# Side-chain replacements in a minibinder against a Chloroflexota nucleotidyltransferase domain protein

Target sequence: MVEQKLSILVHEAANVFKAAGATNVYLFGSAAKGTMRDDSDIDFAVSGLRPERFFKTMSQAEDVLQRRLDVVDLDESTPFTRYLKQKGGLHRVF

Starting binder sequence: SPYGNPDKKKAEKLLKFIKKVLKKGDYTEKNLKKLGKMFEKAGFPKALVRAFRLSVKAAKNSEDVFHVVRRLRMIVESALRAQ

A model of the two together, with the target as the first chain:
Amino acid sequence: MVEQKLSILVHEAANVFKAAGATNVYLFGSAAKGTMRDDSDIDFAVSGLRPERFFKTMSQAEDVLQRRLDVVDLDESTPFTRYLKQKGGLHRVF
Amino acid sequence: SPYGNPDKKKAEKLLKFIKKVLKKGDYTEKNLKKLGKMFEKAGFPKALVRAFRLSVKAAKNSEDVFHVVRRLRMIVESALRAQ
């Protein structure tokens, strides 16, 4: 996979989240660390996205990305989101 | 895992039902409520279960519902792979 092509698709997927109302979009996990395998999911963390838009927007972003993605909602306070905000390696896309 | 650590057997049963609903396109209110209940019972984060239920309620047509249910499948598959 060409790194430039993946970067373009990641930004296009982030634009789907932004168009749906997300205020911030980040990468985390292997994509943010540069340790991706060919079959790795792209891990996104988002804020400002209304809950009722979450599932449909994820589907739309995945269609654009052409690769599996996972999304965590940073507006939810969980042990996982608190960890991400502190030292989870969030890499801002927008 | 961004989707928590759900109960494996319950998540597998949920996935089987999701695939049945998608294959038949059987998006009845009864089936969609059952999906939400099974999602919750499998131990996925409450906020994620709520987002599913709200997304179903906000769906305007069967195509919207298909996208919501397909995404539920992918979330459950991702969670099972992480185990």

The target is a nucleotidyltransferase domain-containing protein from Chloroflexota. The site centres on a target helix that offers hydrophobic Pro51, Phe55 and Met58 among polar Glu52, Lys56, Ser59, Glu62 and Asp63. Strand residues Leu69 to Val72 and loop residues Asp41 and Arg68 extend this surface. The 83-residue binder covers it mainly with helices 3 and 4 and its N-terminal loop.

All structures and effects here are computed, with outcomes drawn from comparing predicted interfaces rather than from measurement. Each mutant carries one replacement in the binder and is compared with the template, meaning the best design up to that point.

## Leucine 72 to isoleucine

Replacing leucine 72 with isoleucine greatly worsens predicted affinity. Both side chains touch target Phe55 from helix 4, but the surroundings shift. Binder Phe39 leaves Phe55, binder Asp64 stops resting against target Lys56, and the salt bridge from binder Arg70 to target Asp63 breaks. A new hydrogen bond from binder Arg71 to target Ser59 does not compensate. Isoleucine branches closer to the backbone, which may disturb the fit.

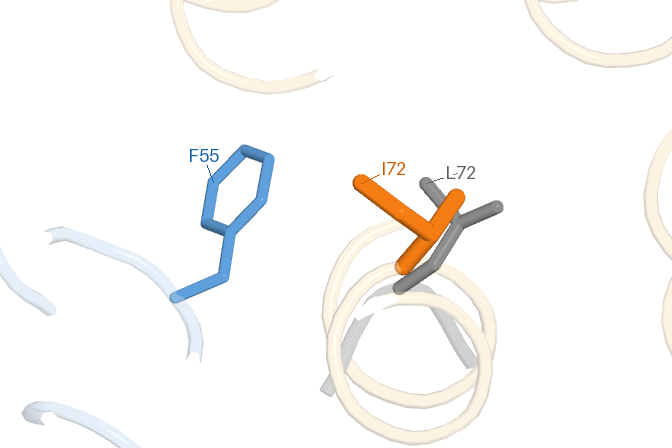
Leucine 72 to isoleucine beside target Phe55, with the old side chain gray, the new one orange and target residues blue. Only one of the repeated predictions is pictured each time, with dashes for its possible hydrogen bonds; some don't hold up in repeat predictions, and the text doesn't count them.

## Serine 55 to valine

The serine 55 to valine mutant is predicted to bind far less strongly than the template. Binder Ser55, in helix 3, hydrogen bonds to the backbone of target Glu52. The mutant cannot be placed reliably on the target, so its contacts are unknown. A branched side chain is plausibly too bulky this close to the target's main chain.

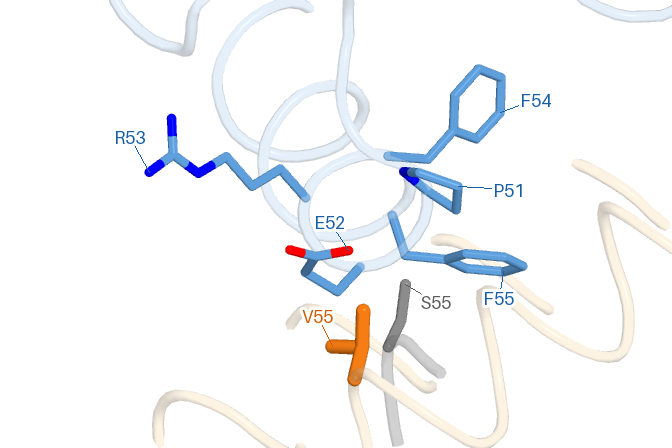
Serine 55 to valine, with target residues Pro51 through Phe55.

## Isoleucine 18 to valine

Modelled binding improves when isoleucine 18 becomes valine. Neither residue keeps any consistent contact with the target from helix 1. Elsewhere, binder His67 now lies against target Ser59, and binder Arg70 hydrogen bonds to that serine's backbone. Removing a methyl group may let the binder's helices settle differently, though the contacts do not show how. This mutant becomes the template.

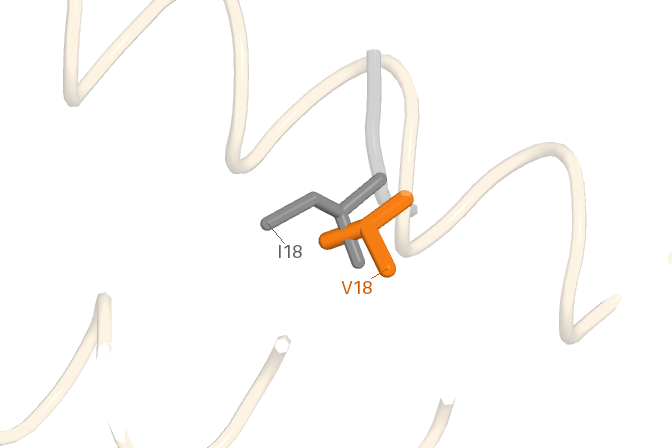
Isoleucine 18 to valine, with no target residue near enough to draw.

## Alanine 51 to proline

With proline in place of alanine 51, the binder is predicted to underperform the template by a wide margin. The alanine, in helix 3, sits against target Pro51 and Phe55, and proline adds target Phe54. However, binder Leu48 and Leu72 lose Phe55, and binder Ile75 loses target Met58. Proline is larger and lacks the amide hydrogen a helix needs, so it probably distorts this close-fitting patch.

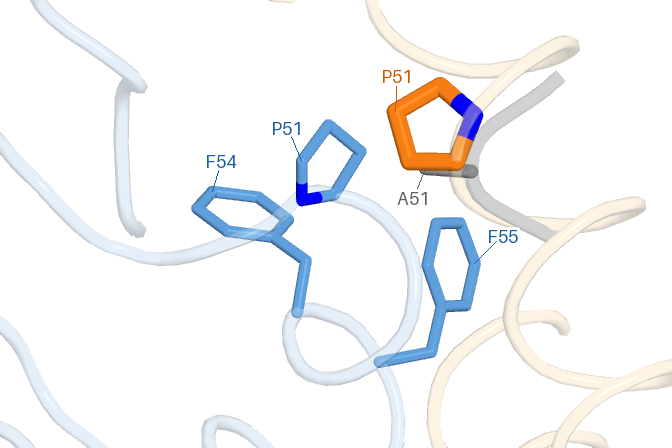
Alanine 51 to proline, facing target Pro51, Phe54 and Phe55.

## Tyrosine 3 to valine

In the tyrosine 3 to valine mutant, computed recognition of the target is much poorer. Binder Tyr3 reaches from the N-terminal loop to lie against target Asp70, hydrogen bonding to it and to the backbone of target Val71. Valine has no lasting contact. Short and nonpolar, it apparently cannot anchor the loop to the target strand.

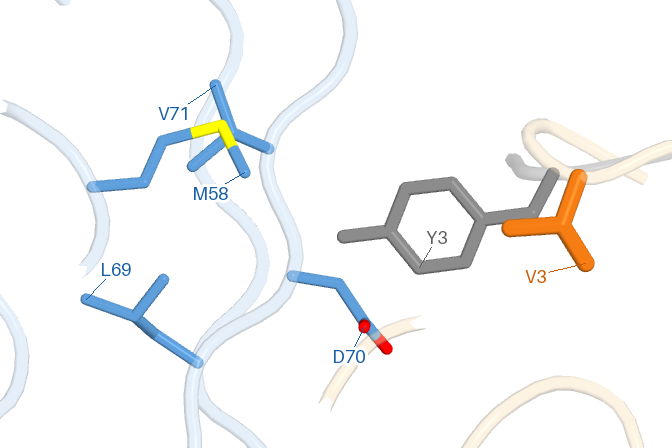
Tyrosine 3 to valine, near target Met58, Leu69, Asp70 and Val71.

## Leucine 72 to phenylalanine

With leucine 72 changed to phenylalanine, predicted affinity falls sharply. The ring still meets target Phe55, and binder Ser55 gains a contact with that residue too, so the contacts alone do not explain the drop. Taken with the isoleucine mutant, it suggests that this position needs leucine's shape as well as its hydrophobicity.

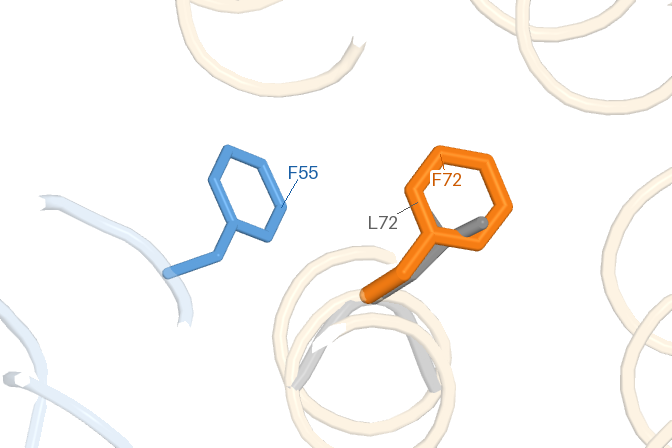
Leucine 72 to phenylalanine, beside target Phe55.

## Arginine 81 to glycine

Replacing arginine 81 with glycine makes predicted affinity much worse. Near the end of helix 4, the arginine forms a salt bridge with target Asp41 and lies along target Arg68, despite their like charges. Glycine holds neither contact. The bridge and the packing seem to outweigh any repulsion, and glycine may also fray the helix.

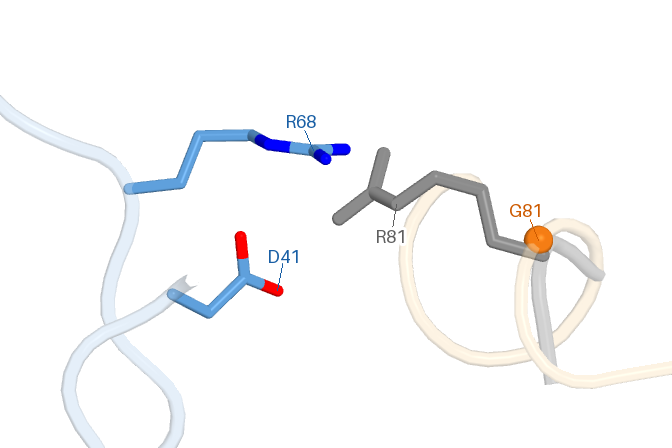
Arginine 81 to glycine, with target Asp41 and Arg68.

## Serine 55 to glycine

The serine 55 to glycine mutant is predicted to bind more strongly than the template. In the template, the serine hydrogen bonds to the backbone of target Pro51 and Glu52, whereas glycine only grazes Glu52. Binder Ala51 also loses target Pro51. In exchange, binder Pro2 reaches target Phe80, binder His67 reaches target Gln60, and binder Val68 reaches target Lys56.

Read alongside the valine mutant, this suggests that room matters more here than hydrogen bonding, with glycine letting the surfaces sit closer. The template now carries Val18 and Gly55.

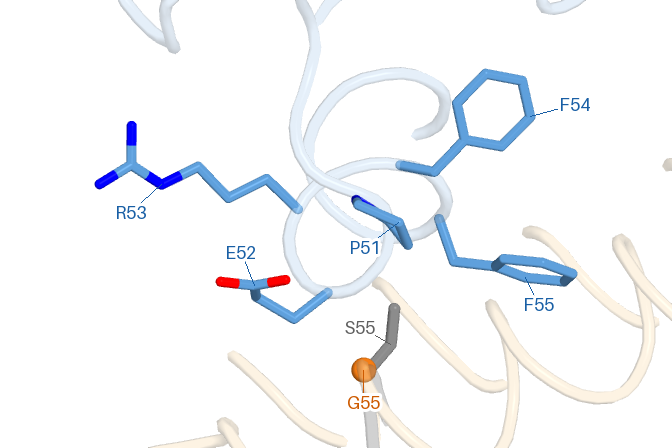
Serine 55 to glycine, opposite target residues Pro51 through Phe55.

## Serine 78 to phenylalanine

Modelled binding is impaired when serine 78 becomes phenylalanine. The hydrogen bond from this helix 4 position to target Asp70 gives way to simple contact with the ring, a poor partner for a carboxylate. Binder Tyr3 also loses its bond to the target Val71 backbone, while binder Arg71 and Ile75 come away from target Ser59 and Met58, respectively. The ring likely crowds this polar corner.

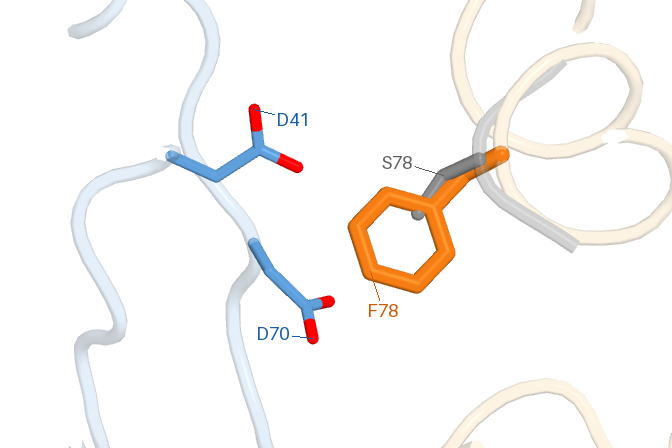
Serine 78 to phenylalanine, near target Asp41 and Asp70.

## Isoleucine 75 to tyrosine

With tyrosine in place of isoleucine 75, the binder is expected to underperform the template. Either residue meets target Phe55 and Met58 from helix 4. The cost appears in the binder's N-terminal loop: Pro2 and Tyr3 stop nestling against target Asp70, and Tyr3 loses its bond to the target Val71 backbone. The longer side chain may intrude on space the loop needs.

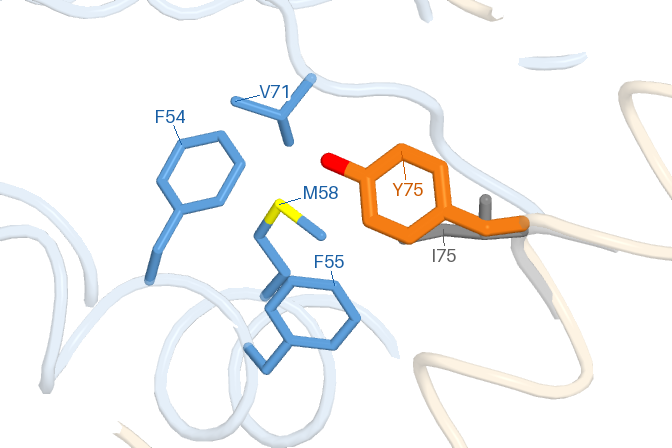
Isoleucine 75 to tyrosine, among target Phe54, Phe55, Met58 and Val71.

## Alanine 51 to methionine

In the alanine 51 to methionine mutant, predicted recognition is poorer than in the template. Alanine now touches only target Phe55, and methionine adds target Pro51, Phe54 and Asp73. Yet binder Leu72 loses Phe55, binder Ile75 loses target Met58, and binder Arg71 loses its salt bridge to target Asp70. As with proline, extra contact here costs contact along helix 4, suggesting that a larger residue props the interface open.

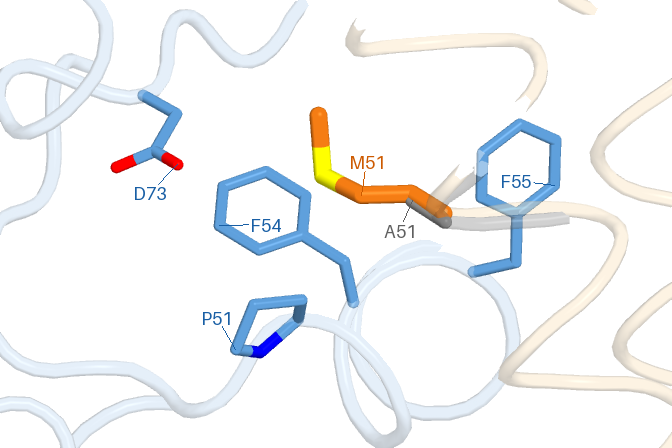
Alanine 51 to methionine, with target Pro51, Phe54, Phe55 and Asp73.

## Leucine 54 to phenylalanine

With leucine 54 changed to phenylalanine, computed affinity falls. The leucine, in helix 3, rests against target Glu52. Phenylalanine keeps that contact and adds target Pro51, so no lost interaction accounts for the result. A rigid ring may simply fit less comfortably beside the glutamate.

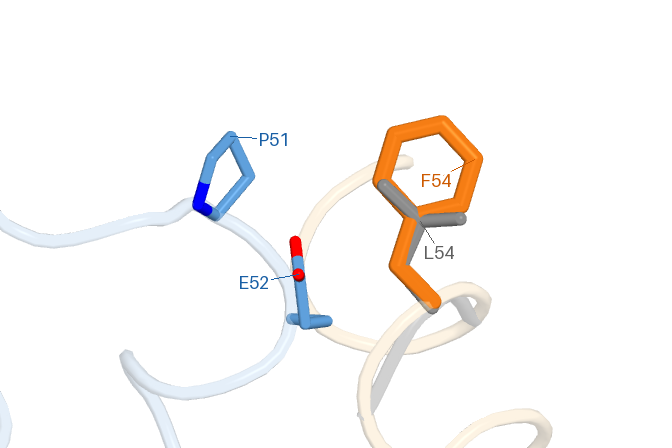
Leucine 54 to phenylalanine, beside target Pro51 and Glu52.

## Arginine 71 to alanine

Replacing arginine 71 with alanine improves predicted affinity. From helix 4, the arginine touches target Phe55, Met58 and Ser59, forms salt bridges with target Glu62 and Asp70, and hydrogen bonds to the target Leu69 backbone. Alanine keeps only Phe55 and Met58. Meanwhile, binder Met74 gains target Met58 and Leu69, and binder Ala51 regains target Pro51.

Burying a bulky charge is costly even when it has partners. A small nonpolar residue probably suits this patch better and frees room for the methionine. Ala71 joins Val18 and Gly55 in the template.

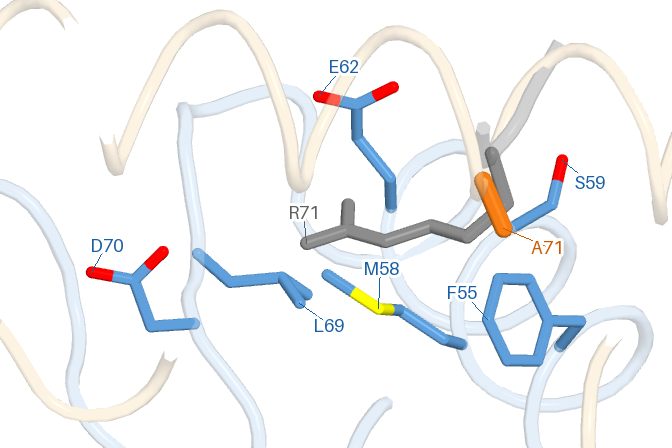
Arginine 71 to alanine, with target Phe55, Met58, Ser59, Glu62, Leu69 and Asp70.

## Arginine 73 to phenylalanine

The arginine 73 to phenylalanine mutant is predicted to bind far less strongly than the template. The arginine, in helix 4, only brushes target Glu62. Phenylalanine contacts target Phe55 instead, but with the binder docked differently. The new hydrophobic surface may encourage a competing, poorer arrangement.

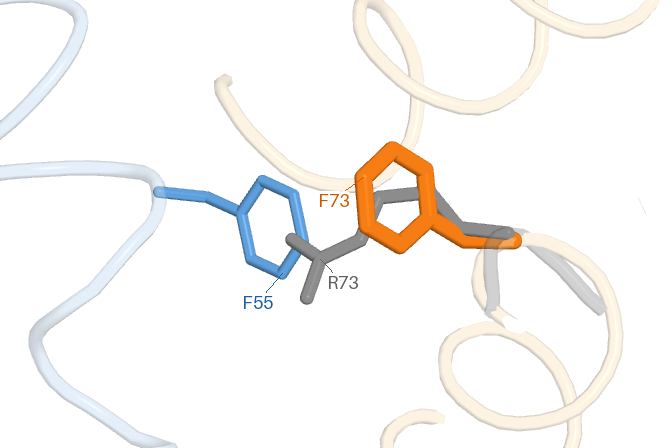
Arginine 73 to phenylalanine near target Phe55, with the old binder laid onto the new pose.

## Leucine 54 to alanine

Modelled binding is essentially preserved when leucine 54 becomes alanine. The smaller residue still touches target Glu52, so the rest of the leucine apparently adds little. This position seems to accept trimming more readily than an aromatic ring. The template keeps leucine.

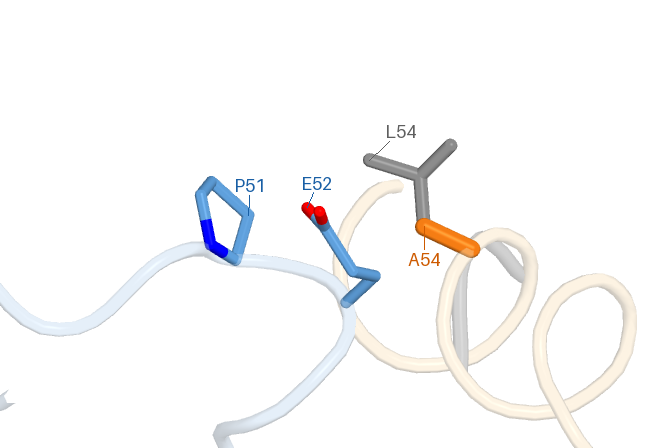
Leucine 54 to alanine, beside target Pro51 and Glu52.

## Arginine 50 to lysine

With lysine in place of arginine 50, the binder roughly matches the template in predicted binding. Neither side chain engages the target consistently from helix 3, and the positive charge is retained, which fits a neutral result. The template keeps arginine.

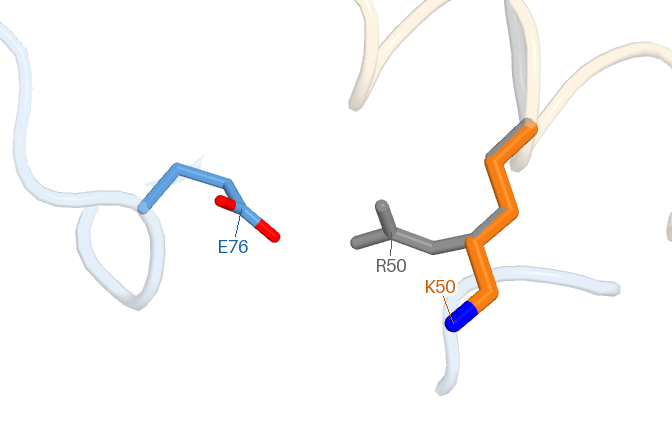
Arginine 50 to lysine, near target Glu76.

## Alanine 71 to aspartate

In the alanine 71 to aspartate mutant, predicted recognition is far poorer than in the template. Alanine sits against target Phe55 and Met58, while the mutant has no dependable docked structure. Aspartate would put a negative charge on that hydrophobic patch, near the target's acidic Glu62 and Asp70. Arginine could at least pair its charge with those residues, which may explain why it is the better tolerated of the two.

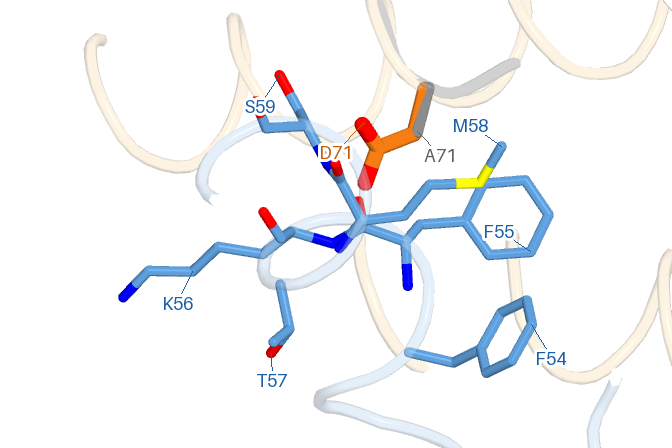
Alanine 71 to aspartate, with the mutant laid onto the earlier design's pose beside target residues Phe54 through Ser59.

## The best design and what the target wants

Final binder sequence: SPYGNPDKKKAEKLLKFVKKVLKKGDYTEKNLKKLGKMFEKAGFPKALVRAFRLGVKAAKNSEDVFHVVRALRMIVESALRAQ

The best design combines isoleucine 18 to valine, serine 55 to glycine and arginine 71 to alanine. It is predicted to bind far better than the starting binder, with a confidently modelled interface. Every retained replacement makes a side chain smaller.

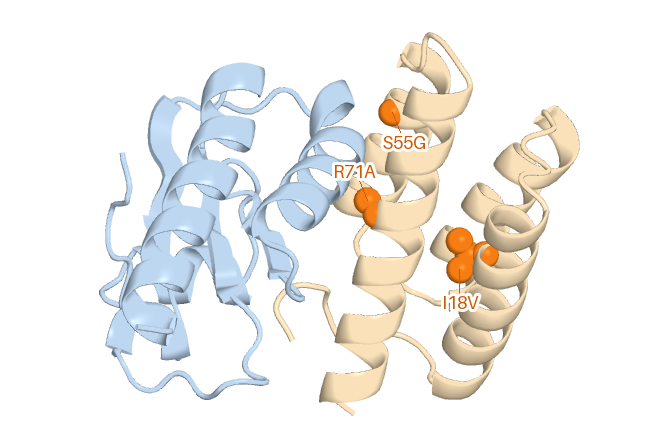
The final complex, with the target pale blue, the binder pale orange and side chains that differ from the start as orange spheres.

The predictions favor a snug hydrophobic cover over target Phe55 and Met58. Binder Phe39, Leu48, Ala51, Phe52, Val68, Ala71, Leu72, Met74 and Ile75 supply it. Among the residues tried, small ones do best where the surfaces meet closely: alanine at binder positions 51 and 71, and glycine at 55. Position 72 prefers leucine, and 75 prefers isoleucine to tyrosine. Away from the interface, valine is favored at 18.

Around that core, the predictions favor keeping the polar anchors: binder Tyr3 on target Asp70 and the Val71 backbone, binder Ser78 on Asp70, and binder Arg81 on target Asp41. Binder Asp64, His67 and Arg70 also engage target Lys56, Ser59 and Asp63, respectively, although they were never replaced. Binder positions 50 and 54 tolerate lysine and alanine, respectively.

The models argue against proline or methionine at binder position 51, valine at 55, a charge at 71, and aromatic rings at 54, 72, 73, 75 or 78. On this target, they favor side chains that let their neighbors fit closely, even at the price of a hydrogen bond or salt bridge.